# Fitting a nanobody to the active-site face of thioredoxin

The active-site face of thioredoxin from Companilactobacillus poses a mixed chemical problem. A tryptophan, a proline and a methionine lie among charged side chains and loop backbone, so a binder must cover nonpolar surface without stranding polar groups away from water.

Target sequence: MNNMKTFEDYGVKDWHEVTKEGKHIMFWHADWCPDCKFIEPKLPELEQEYSDFNWISFNRDDNMEIAQELGIMGIPSFIIIENGKEIGRLVNKDRKTKEEVETFINSVVNK

Starting nanobody: QVQLQESGGGLVQPGGSLRLSCAASGFTFSDEYMFWVRQAPEKGLEWVSVIDYITGDAYYADSVKGRFTVSRDNAKNTLYLQMNSLKPEDAAQYYCAKDYGNYLFGPGAVRGQGTQVTVSS

This is the structural model for those sequences.
């Protein structure tokens, strides 16, 4: 598993407290998810490449209420938050390559 | 109608082995992730293993890694779990499962009735 900081590591209940300032990427996953296992080995490279973002791991089984609030209907999924505002999402059940995640992030930051 | 039927459970001594089977029908078996989960008395469901239908790769919970092997036979629509070096903590009702919508433990998941594994000396 990667060394990405988990939401639970912040010790707060409200995810808005973690994301209200700066740039953040939420990675939504579950331990049993094969498509998550597919992308997980590439996450350290993505974190390095996009190190100006604070990456936050959300286990969907542990955070069902937040997942419902955000409409996380499939995993693995990614949501980008800047200064408390969602500025992009890649949310679906499809398997994602490192390149697809890169394309997503770049499309959001180059708008 | 989706149906899953587990078999192969039983009583085994610590260190022993069992092979579980799950017969599947009512869906295109080869196009689905298939899971093993288990439930010990007074505990919640615990994920055990999954096999990735795209790559054939298998993944395991840490508690069973190196001892259990999942496999599938698409021609027979059957999922298998080879359990070696069994421990008392492996005793549980074992279920195979098919996920709808990436929700293994949610209301959309389909499981069979299960097969009991008991480990005792």
């Amino acid at each position: 598993m990667n060394n990405m900081k988990t939401f639970e590591d912040y010790g707060v209940k409200d995810w808005h407290e973690v994301t209200k300032e700066g740039k953040h990427i939420m990675f939504w996953h579950a331990d049993w998810c094969p498509d998550c296992k597919f992308i997980e080995p590439k996450l350290p490279e993505l974190e390095q490449e996009y190190s100006d973002f604070n990456w936050i791991s959300f286990n969907r089984d542990d955070n069902m209420e937040i997942a419902q609030e955000l409409g996380i209907m499939g995993i693995p999924s990614f949501i980008i938050i800047e200064n408390g505002k969602e500025i992009g999402r890649l949310v679906n059940k499809d398997r994602k390559t490192k390149e697809e995640v890169e394309t997503f992030i770049n499309s959001v930051v180059n708008k | 109608q989706v149906q899953l039927q587990e078999s192969g459970g039983g009583l085994v001594q610590p260190g022993g082995s069992l092979r579980l089977s799950c017969a599947a029908s009512g869906f295109t078996f080869s196009d689905e992730y298939m899971f093993w989960v288990r439930q010990a008395p007074e505990k919640g469901l615990e994920w055990v293993s999954v096999i990735d239908y795209i790559t054939g790769d298998a993944y395991y919970a840490d508690s069973v890694k190196g001892r259990f092997t999942v496999s599938r036979d698409n021609a027979k629509n059957t999922l298998y779990l080879q359990m070696n070096s069994l421990k008392p903590e492996d005793a549980a009702q074992y279920y195979c499962a098919k996920d709808y919508g990436n929700y293994l433990f949610g209301p959309g998941a389909v499981r069979g009735q299960g097969t009991q594994v008991t480990v005792s000396s």

All structures and effects on binding described here were computed by a prediction model, not measured in a laboratory. Numbering runs sequentially along each chain rather than by an antibody scheme, and residues belong to the nanobody unless assigned to the target. Each round edited the current lead, the best design so far, and was judged against it.

## The three binding loops and the target's proline

Round 1 made p.Glu32Asp/p.Asn102His/p.Tyr103Val. Glu32 in CDR1 had no steady partner, while in CDR3 Asn102 hydrogen-bonded through its backbone to target Arg60 and Tyr103 lay against target Arg60 and Met64. Predicted affinity fell. The variant could not be placed reliably, leaving the responsible edit unknown.

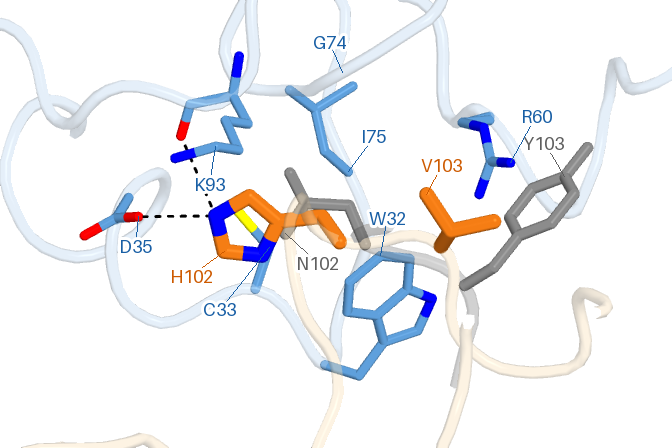
The p.Asn102His/p.Tyr103Val edits near target Trp32, Arg60 and Gly74, with old side chains gray, new ones orange and target residues blue. Only one of the repeated predictions is pictured each time, with dashes for its possible hydrogen bonds; the description keeps to bonds found in a majority of the models.

Round 2 tried p.Val50Phe/p.Tyr59Gln in CDR2, where Val50 rested on target Pro34 and Tyr59 on target Lys37. The pair was computed to be strongly unfavorable, and no dependable complex emerged. Phenylalanine may have crowded the proline, while glutamine offered no ring for the lysine's hydrocarbon stem.

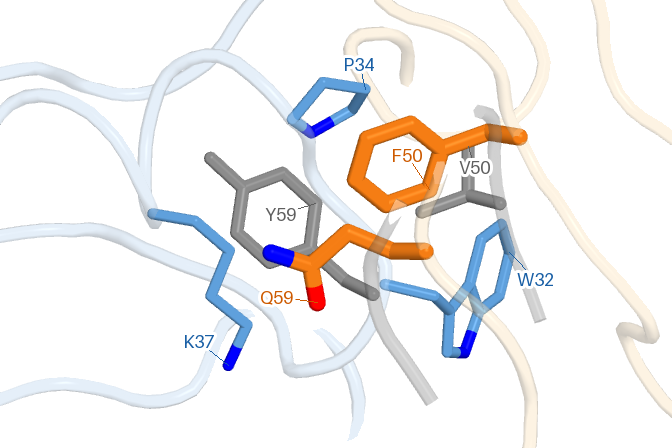
The p.Val50Phe/p.Tyr59Gln edits beside target Trp32, Pro34 and Lys37.

Round 3 introduced p.Tyr33Lys/p.Asn102Thr. Tyr33 in CDR1 covered target Pro34 and Asp35 and hydrogen-bonded to target Asp35 and Arg95; Asn102 held its backbone bond to target Arg60. The change was expected to reduce affinity. The binding geometry became uncertain, perhaps because lysine lost the ring's packing and brought positive charge near target Arg95.

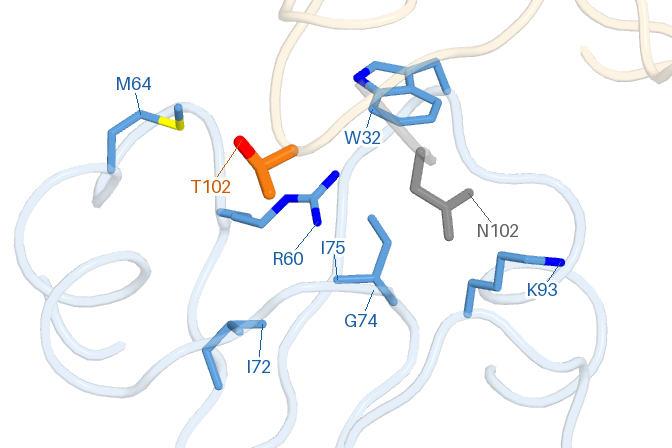
The p.Asn102Thr edit, laid onto the earlier pose, near target Trp32, Arg60 and Gly74.

Round 4, p.Tyr33His/p.Tyr100Gln, replaced the same CDR1 tyrosine and a CDR3 tyrosine with no steady contact. Predicted affinity rose, and this became the current lead. His33 kept the packing against target Pro34 and the hydrogen bond to target Asp35, but not the bond to target Arg95. A compact polar ring may suit this spot, although the credit could also belong to Gln100, which still had no partner.

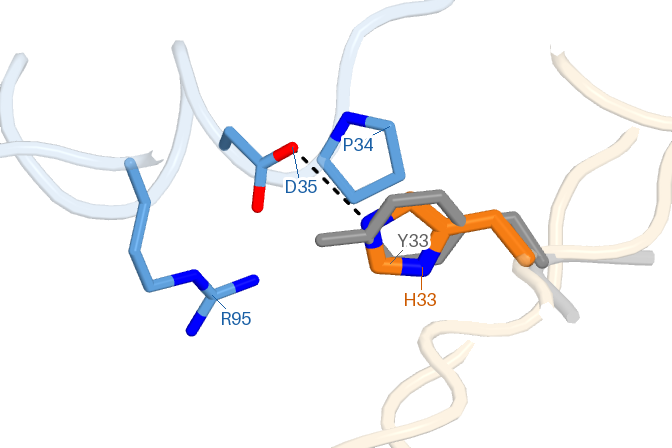
The p.Tyr33His edit with target Pro34, Asp35 and Arg95.

## CDR3 along target Arg60 and the Met73 loop

Round 5 made p.Tyr103Asp/p.Phe105Leu. Tyr103 lay against target Arg60 and Met64 and hydrogen-bonded to the backbone of target Ile72, while Phe105 grazed target Trp32 and Asp61. Predicted affinity was essentially unchanged, so the current lead stayed. Asp103 only brushed target Arg60, Leu105 brushed target Asp61, and Asn102 lost its bond to that arginine. The contacts did not explain why these losses cost so little.

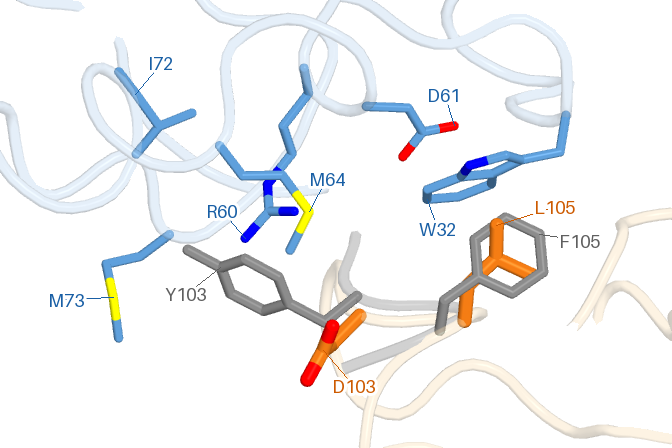
The p.Tyr103Asp/p.Phe105Leu edits near target Arg60, Asp61 and Met64.

Round 6, p.Tyr59Phe/p.Tyr103Arg, changed the tyrosines lying on target Lys37 and Arg60. It was computed to be about neutral and was not kept. Phe59 still covered the lysine, suggesting that the hydroxyl was dispensable. Arg103 made only glancing contact with target Trp32 and Arg60, while Asn102 gained a hydrogen bond to the backbone of target Ile75.

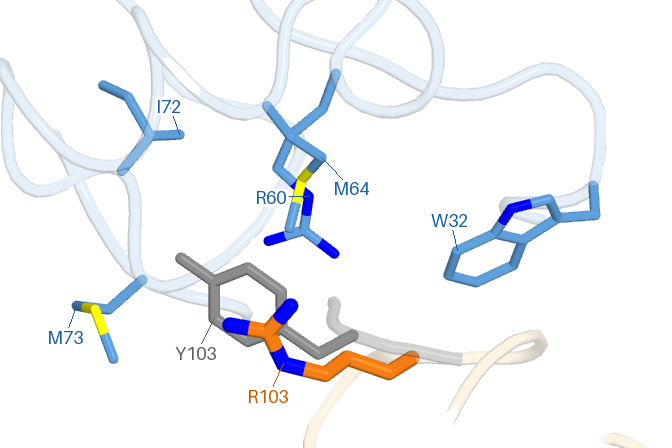
The p.Tyr103Arg edit near target Trp32, Arg60 and Ile72.

Round 7 combined p.Gly101Trp/p.Asn102Gly/p.Phe105Leu. Gly101 skimmed target Met73 and Lys93, and Phe105 skimmed target Trp32 and Asp61. Asn102 lay against target Met73 and Gly74, hydrogen-bonding to target Arg60 and Gly74. The set was expected to enhance affinity, and all three edits were carried forward.

Trp101 now covered target Met73 and formed a backbone-to-backbone hydrogen bond with target Gly74. Gly102 and Leu105 made light contacts, Asp99 settled against target Trp32, and framework Trp47 left target Asp31. Glycine allows backbone shapes that other residues resist, so it plausibly helped the new tryptophan reach the methionine.

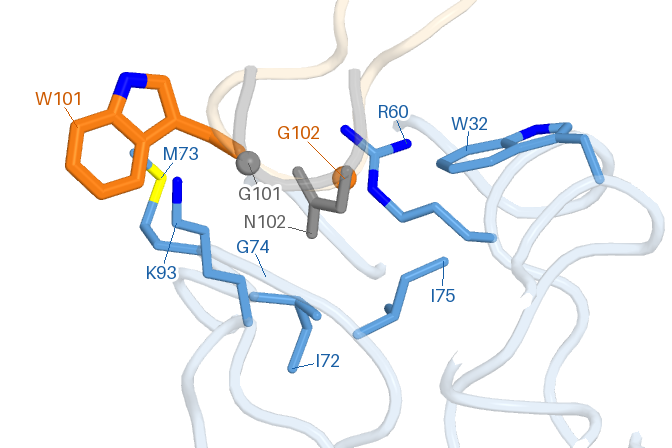
The p.Gly101Trp/p.Asn102Gly edits with target Arg60, Met73 and Gly74.

Round 8 tried p.Gly102Met/p.Tyr103Ser. Gly102 lightly touched target Trp32, Arg60, Gly74 and Ile75; Tyr103 lay on target Arg60 and hydrogen-bonded to it and to target Ile72. Predicted affinity fell. Neither new residue found a steady partner, and Trp101 lost its backbone bond. There may have been too little room for methionine at 102.

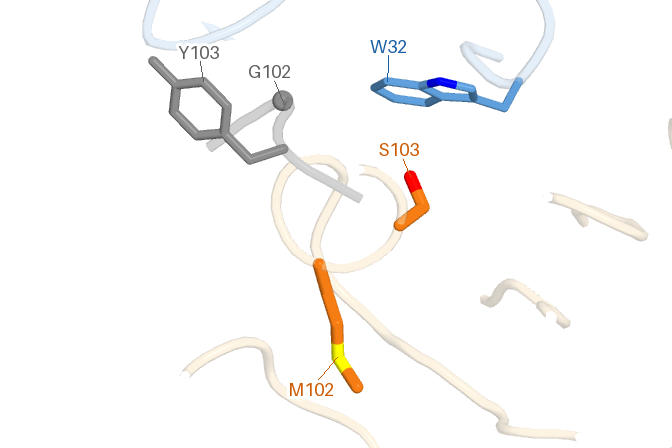
The p.Gly102Met/p.Tyr103Ser edits near target Trp32, with the old binder laid onto the new pose.

## The patch from target Trp32 to Lys37 and its CDR3 neighbors

Round 9 made p.Tyr59Asp/p.Gly102Ile/p.Leu105Tyr, replacing the ring on target Lys37 and two residues that grazed target Trp32. This was computed to be highly unfavorable. The nanobody shifted: Tyr105 reached target Met73 and Gln100 met target Trp32, Gly74 and Ile75, but Asp99 and Leu104 left that tryptophan and the Trp101 backbone bond broke. Asp59 hardly reached target Lys37, suggesting that opposite charge was a poor substitute for packing.

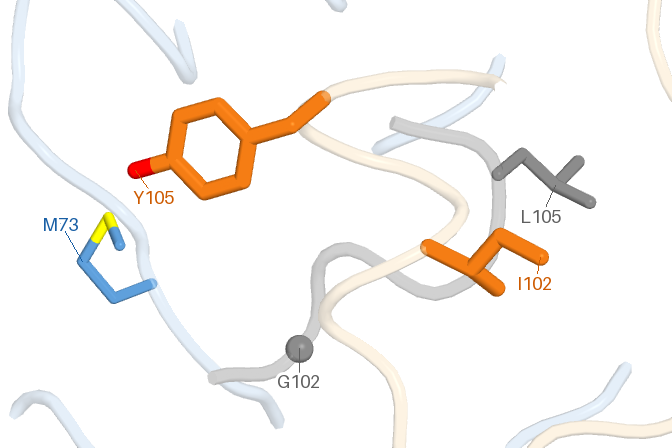
The p.Gly102Ile/p.Leu105Tyr edits near target Met73, with the old binder laid onto the new pose.

In round 10, p.His33Arg/p.Gly102Trp replaced the histidine on target Pro34 and Asp35 and the glycine skimming target Arg60 and Gly74. Predicted affinity fell sharply, and no trustworthy pose remained. Both replacements were larger, so crowding was a possible cause, as was repulsion between Arg33 and target Arg95.

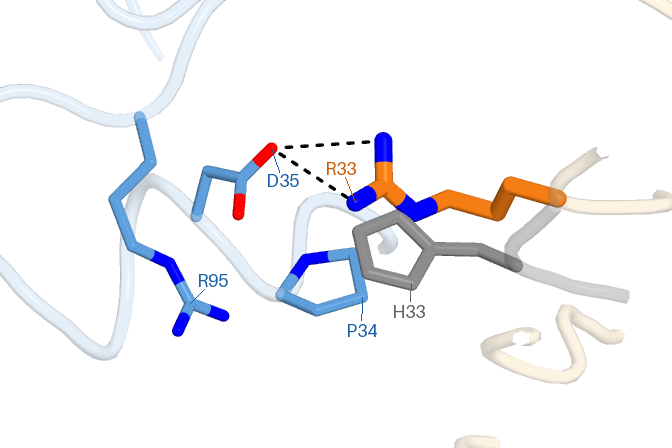
The p.His33Arg edit beside target Pro34, Asp35 and Arg95.

Round 11 introduced p.Phe35Leu/p.Val50Ala/p.Tyr103Pro. Phe35 in CDR1 contacted target Trp32 and Pro34, Val50 shared that proline, and Tyr103 engaged target Arg60 and Ile72. The edits were expected to reduce affinity greatly. Leu35 still met target Trp32 and Ala50 target Pro34, but the pose moved, Pro103 lay on target Met64, and Trp101 lost its backbone bond. Smaller side chains may have reseated the nanobody, or proline may have bent CDR3.

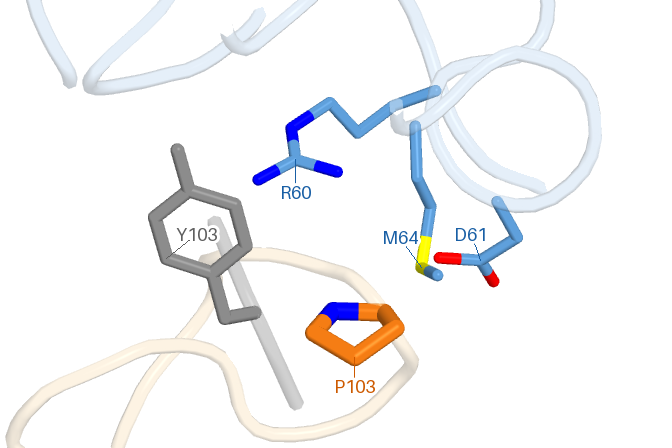
The p.Tyr103Pro edit near target Arg60, Asp61 and Met64, with the old binder laid onto the new pose.

Round 12 altered the same three contacts with p.Phe35Pro/p.Val50Ala/p.Tyr103Gly. Predicted affinity fell steeply, and the complex could not be modelled with confidence. Removing two rings probably cost packing, and proline may have disturbed the strand carrying position 35.

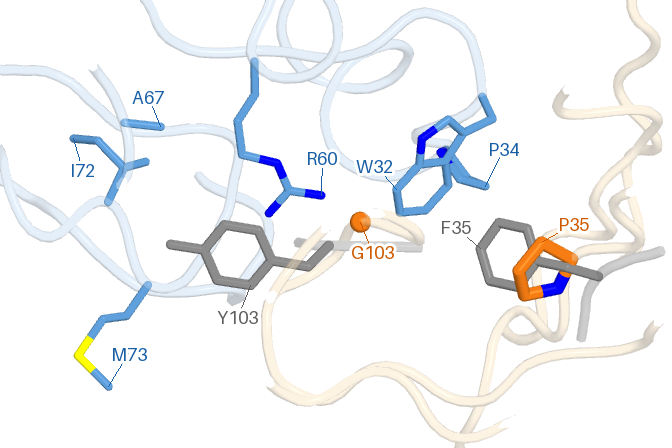
The p.Phe35Pro/p.Tyr103Gly edits with target Trp32, Pro34 and Arg60.

Round 13, p.Tyr59Asp/p.Leu104Met, changed residues resting on target Lys37 and Trp32, respectively. The result was computed to be very unfavorable. In a shifted pose, Asp59 only grazed target Asp31 and Lys37, Met104 had no steady partner, and Asp99, Trp101 and Tyr103 each lost an interaction. Repulsion from target Asp31 or the loss of leucine's branched shape could have contributed.

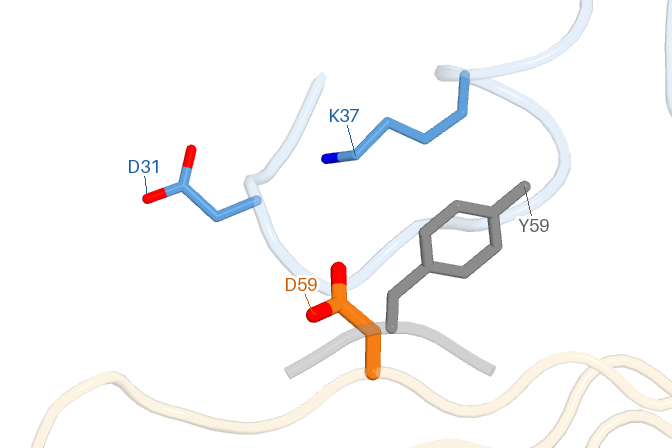
The p.Tyr59Asp edit with target Asp31 and Lys37.

## The CDR3 edge beside target Met64

Round 14 made p.Tyr103His/p.Gly106Ser. Tyr103 held its contacts with target Arg60 and Ile72, and Gly106 just reached target Met64. The pair was computed to be favorable and entered the current lead. His103 only brushed target Trp32 and Arg60, and Ser106 had no steady partner, so their own contacts did not explain the gain. An effect on loop shape was possible.

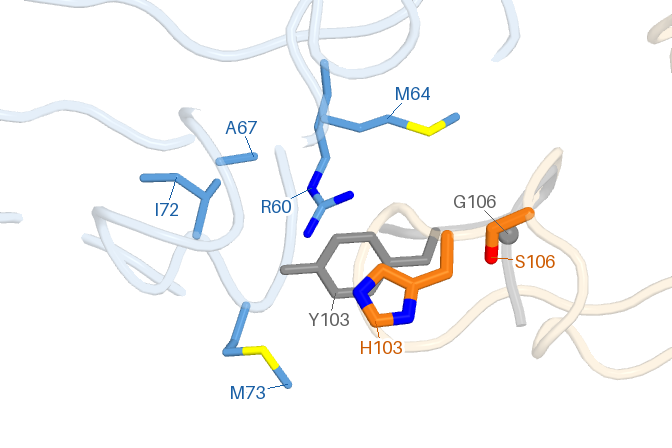
The p.Tyr103His/p.Gly106Ser edits near target Arg60, Met64 and Ile72.

## Around target Trp32, Met73 and Arg95

Round 15 tried p.Phe35Tyr/p.Ile54Val/p.Asp99Phe. Phe35 and Asp99 lay against target Trp32, and Ile54 in CDR2 against target Arg95. Predicted affinity fell by a wide margin. Each replacement kept its partner, yet Trp101 and Gly102 lost their backbone bonds to target Gly74 and Arg60, and Leu105 left target Asp61. Extra bulk around the target's tryptophan may have displaced CDR3.

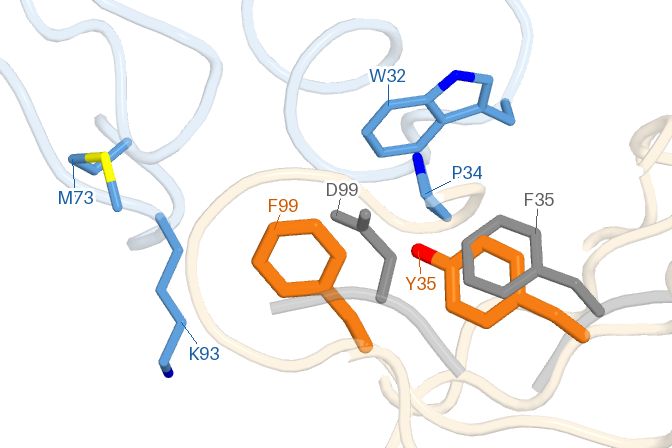
The p.Phe35Tyr/p.Asp99Phe edits with target Trp32, Pro34 and Met73.

Round 16 introduced p.His33Leu/p.Trp101Tyr. His33 engaged target Pro34 and Asp35, and Trp101 target Met73 and Gly74. The pair was expected to reduce affinity severely, and it gave no reliable placement. Leucine's side chain cannot hydrogen-bond to aspartate, and tyrosine offers methionine a smaller ring; either could have mattered.

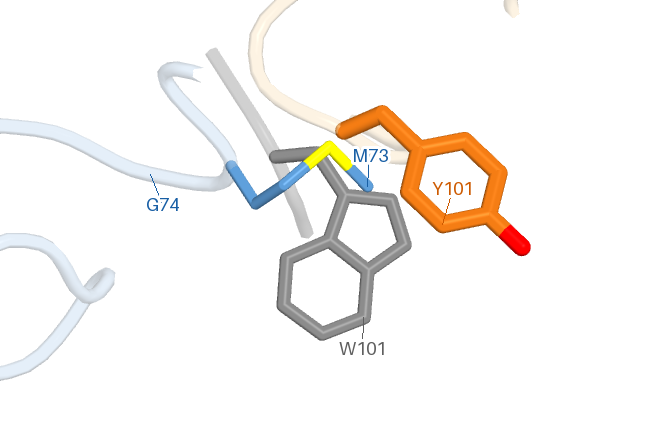
The p.Trp101Tyr edit beside target Met73 and Gly74.

Round 17 combined p.Ile54Tyr/p.Gln100Asp/p.Leu104Val. Ile54 rested on target Arg95, Gln100 skimmed target Gly74 and Lys93, and Leu104 rested on target Trp32. This was computed to be strongly unfavorable. Tyr54 and Val104 kept those partners and Asp100 lost only faint contacts, which left the size of the drop unexplained.

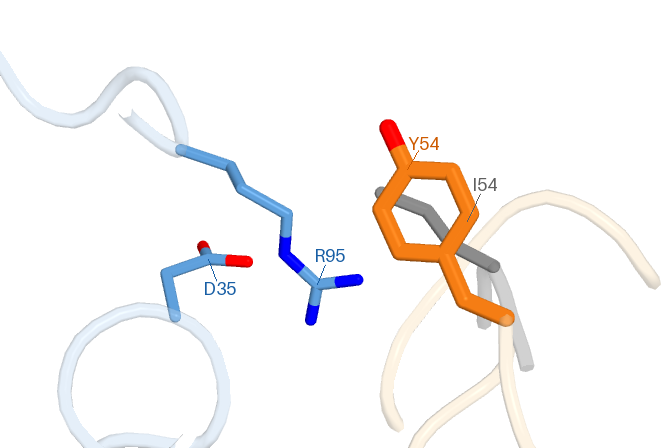
The p.Ile54Tyr edit with target Asp35 and Arg95.

In round 18, p.Phe35Asp/p.Trp101Lys replaced the rings lying on target Trp32 and Met73. Predicted affinity fell heavily. The nanobody's new Asp35 scarcely reached target Trp32, and Lys101 lay against target Lys93, giving up target Met73 and Gly74. Charged groups are costly to pull out of water, which likely made them poor covers for these nonpolar surfaces.

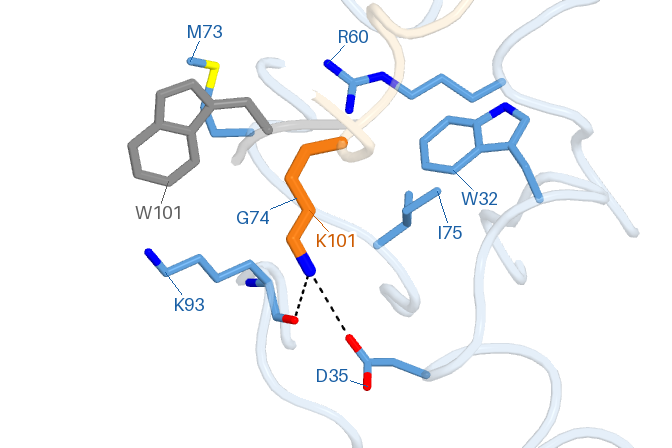
The p.Trp101Lys edit near target Met73, Gly74 and Lys93.

Round 19 made p.Phe35Trp/p.His103Trp/p.Leu104Ile. Phe35 and Leu104 pressed against target Trp32, while His103 brushed it and target Arg60. The set was expected to reduce affinity greatly. Trp35 covered target Trp32 and Pro34 and hydrogen-bonded to the former's backbone, Trp103 lay on target Arg60, and Ile104 kept its partner. However, Asp99 left target Trp32 and Trp101 lost target Met73 and Gly74, suggesting that larger rings gained local contacts at the expense of the loop's overall fit.

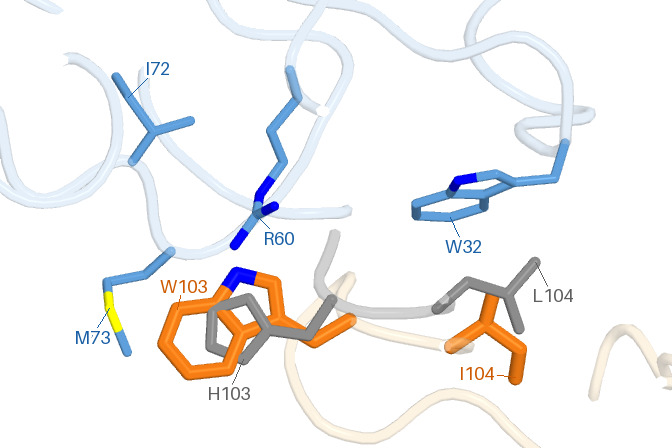
The p.His103Trp/p.Leu104Ile edits near target Trp32, Arg60 and Met73.

## The whole interface

The best design came from round 14 and carried p.Tyr33His/p.Tyr100Gln/p.Gly101Trp/p.Asn102Gly/p.Tyr103His/p.Phe105Leu/p.Gly106Ser. Its predicted affinity was far above that of the start, and its interface was modelled with confidence.

Its sequence: QVQLQESGGGLVQPGGSLRLSCAASGFTFSDEHMFWVRQAPEKGLEWVSVIDYITGDAYYADSVKGRFTVSRDNAKNTLYLQMNSLKPEDAAQYYCAKDQWGHLLSPGAVRGQGTQVTVSS

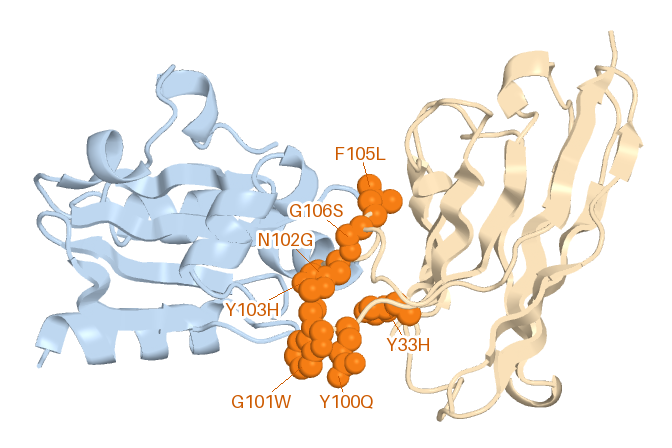
The final complex, with the target pale blue, the nanobody pale orange and side chains that differ from the start as orange spheres.

## What this target wants from a binder

Because edits always came in groups, preferences at single positions remain inferences. The predictions favored a close, largely nonpolar fit around target Trp32, supplied by Phe35, Trp47, Leu104 and Leu105 together with Asp99. Target Pro34 was covered by Val50, Asp52 and His33, whose compact polar ring also hydrogen-bonded to target Asp35. Target Arg95 took a salt bridge from Asp52 and aliphatic packing from Ile54, while target Lys37 was best matched by an aromatic ring at 59.

In CDR3, the predictions favored tryptophan at 101, covering target Met73 and pairing backbones with target Gly74, followed by glycine at 102, whose backbone bonded to target Arg60. Position 103 accepted several polar side chains, with histidine in the best design.

The predictions disfavored combinations with long positive side chains or leucine at 33, aspartate at 59, bulk at 102, or replacements for Phe35, Val50, Trp101 or Leu104. They also disfavored new contacts gained at the price of the backbone bond between Trp101 and target Gly74.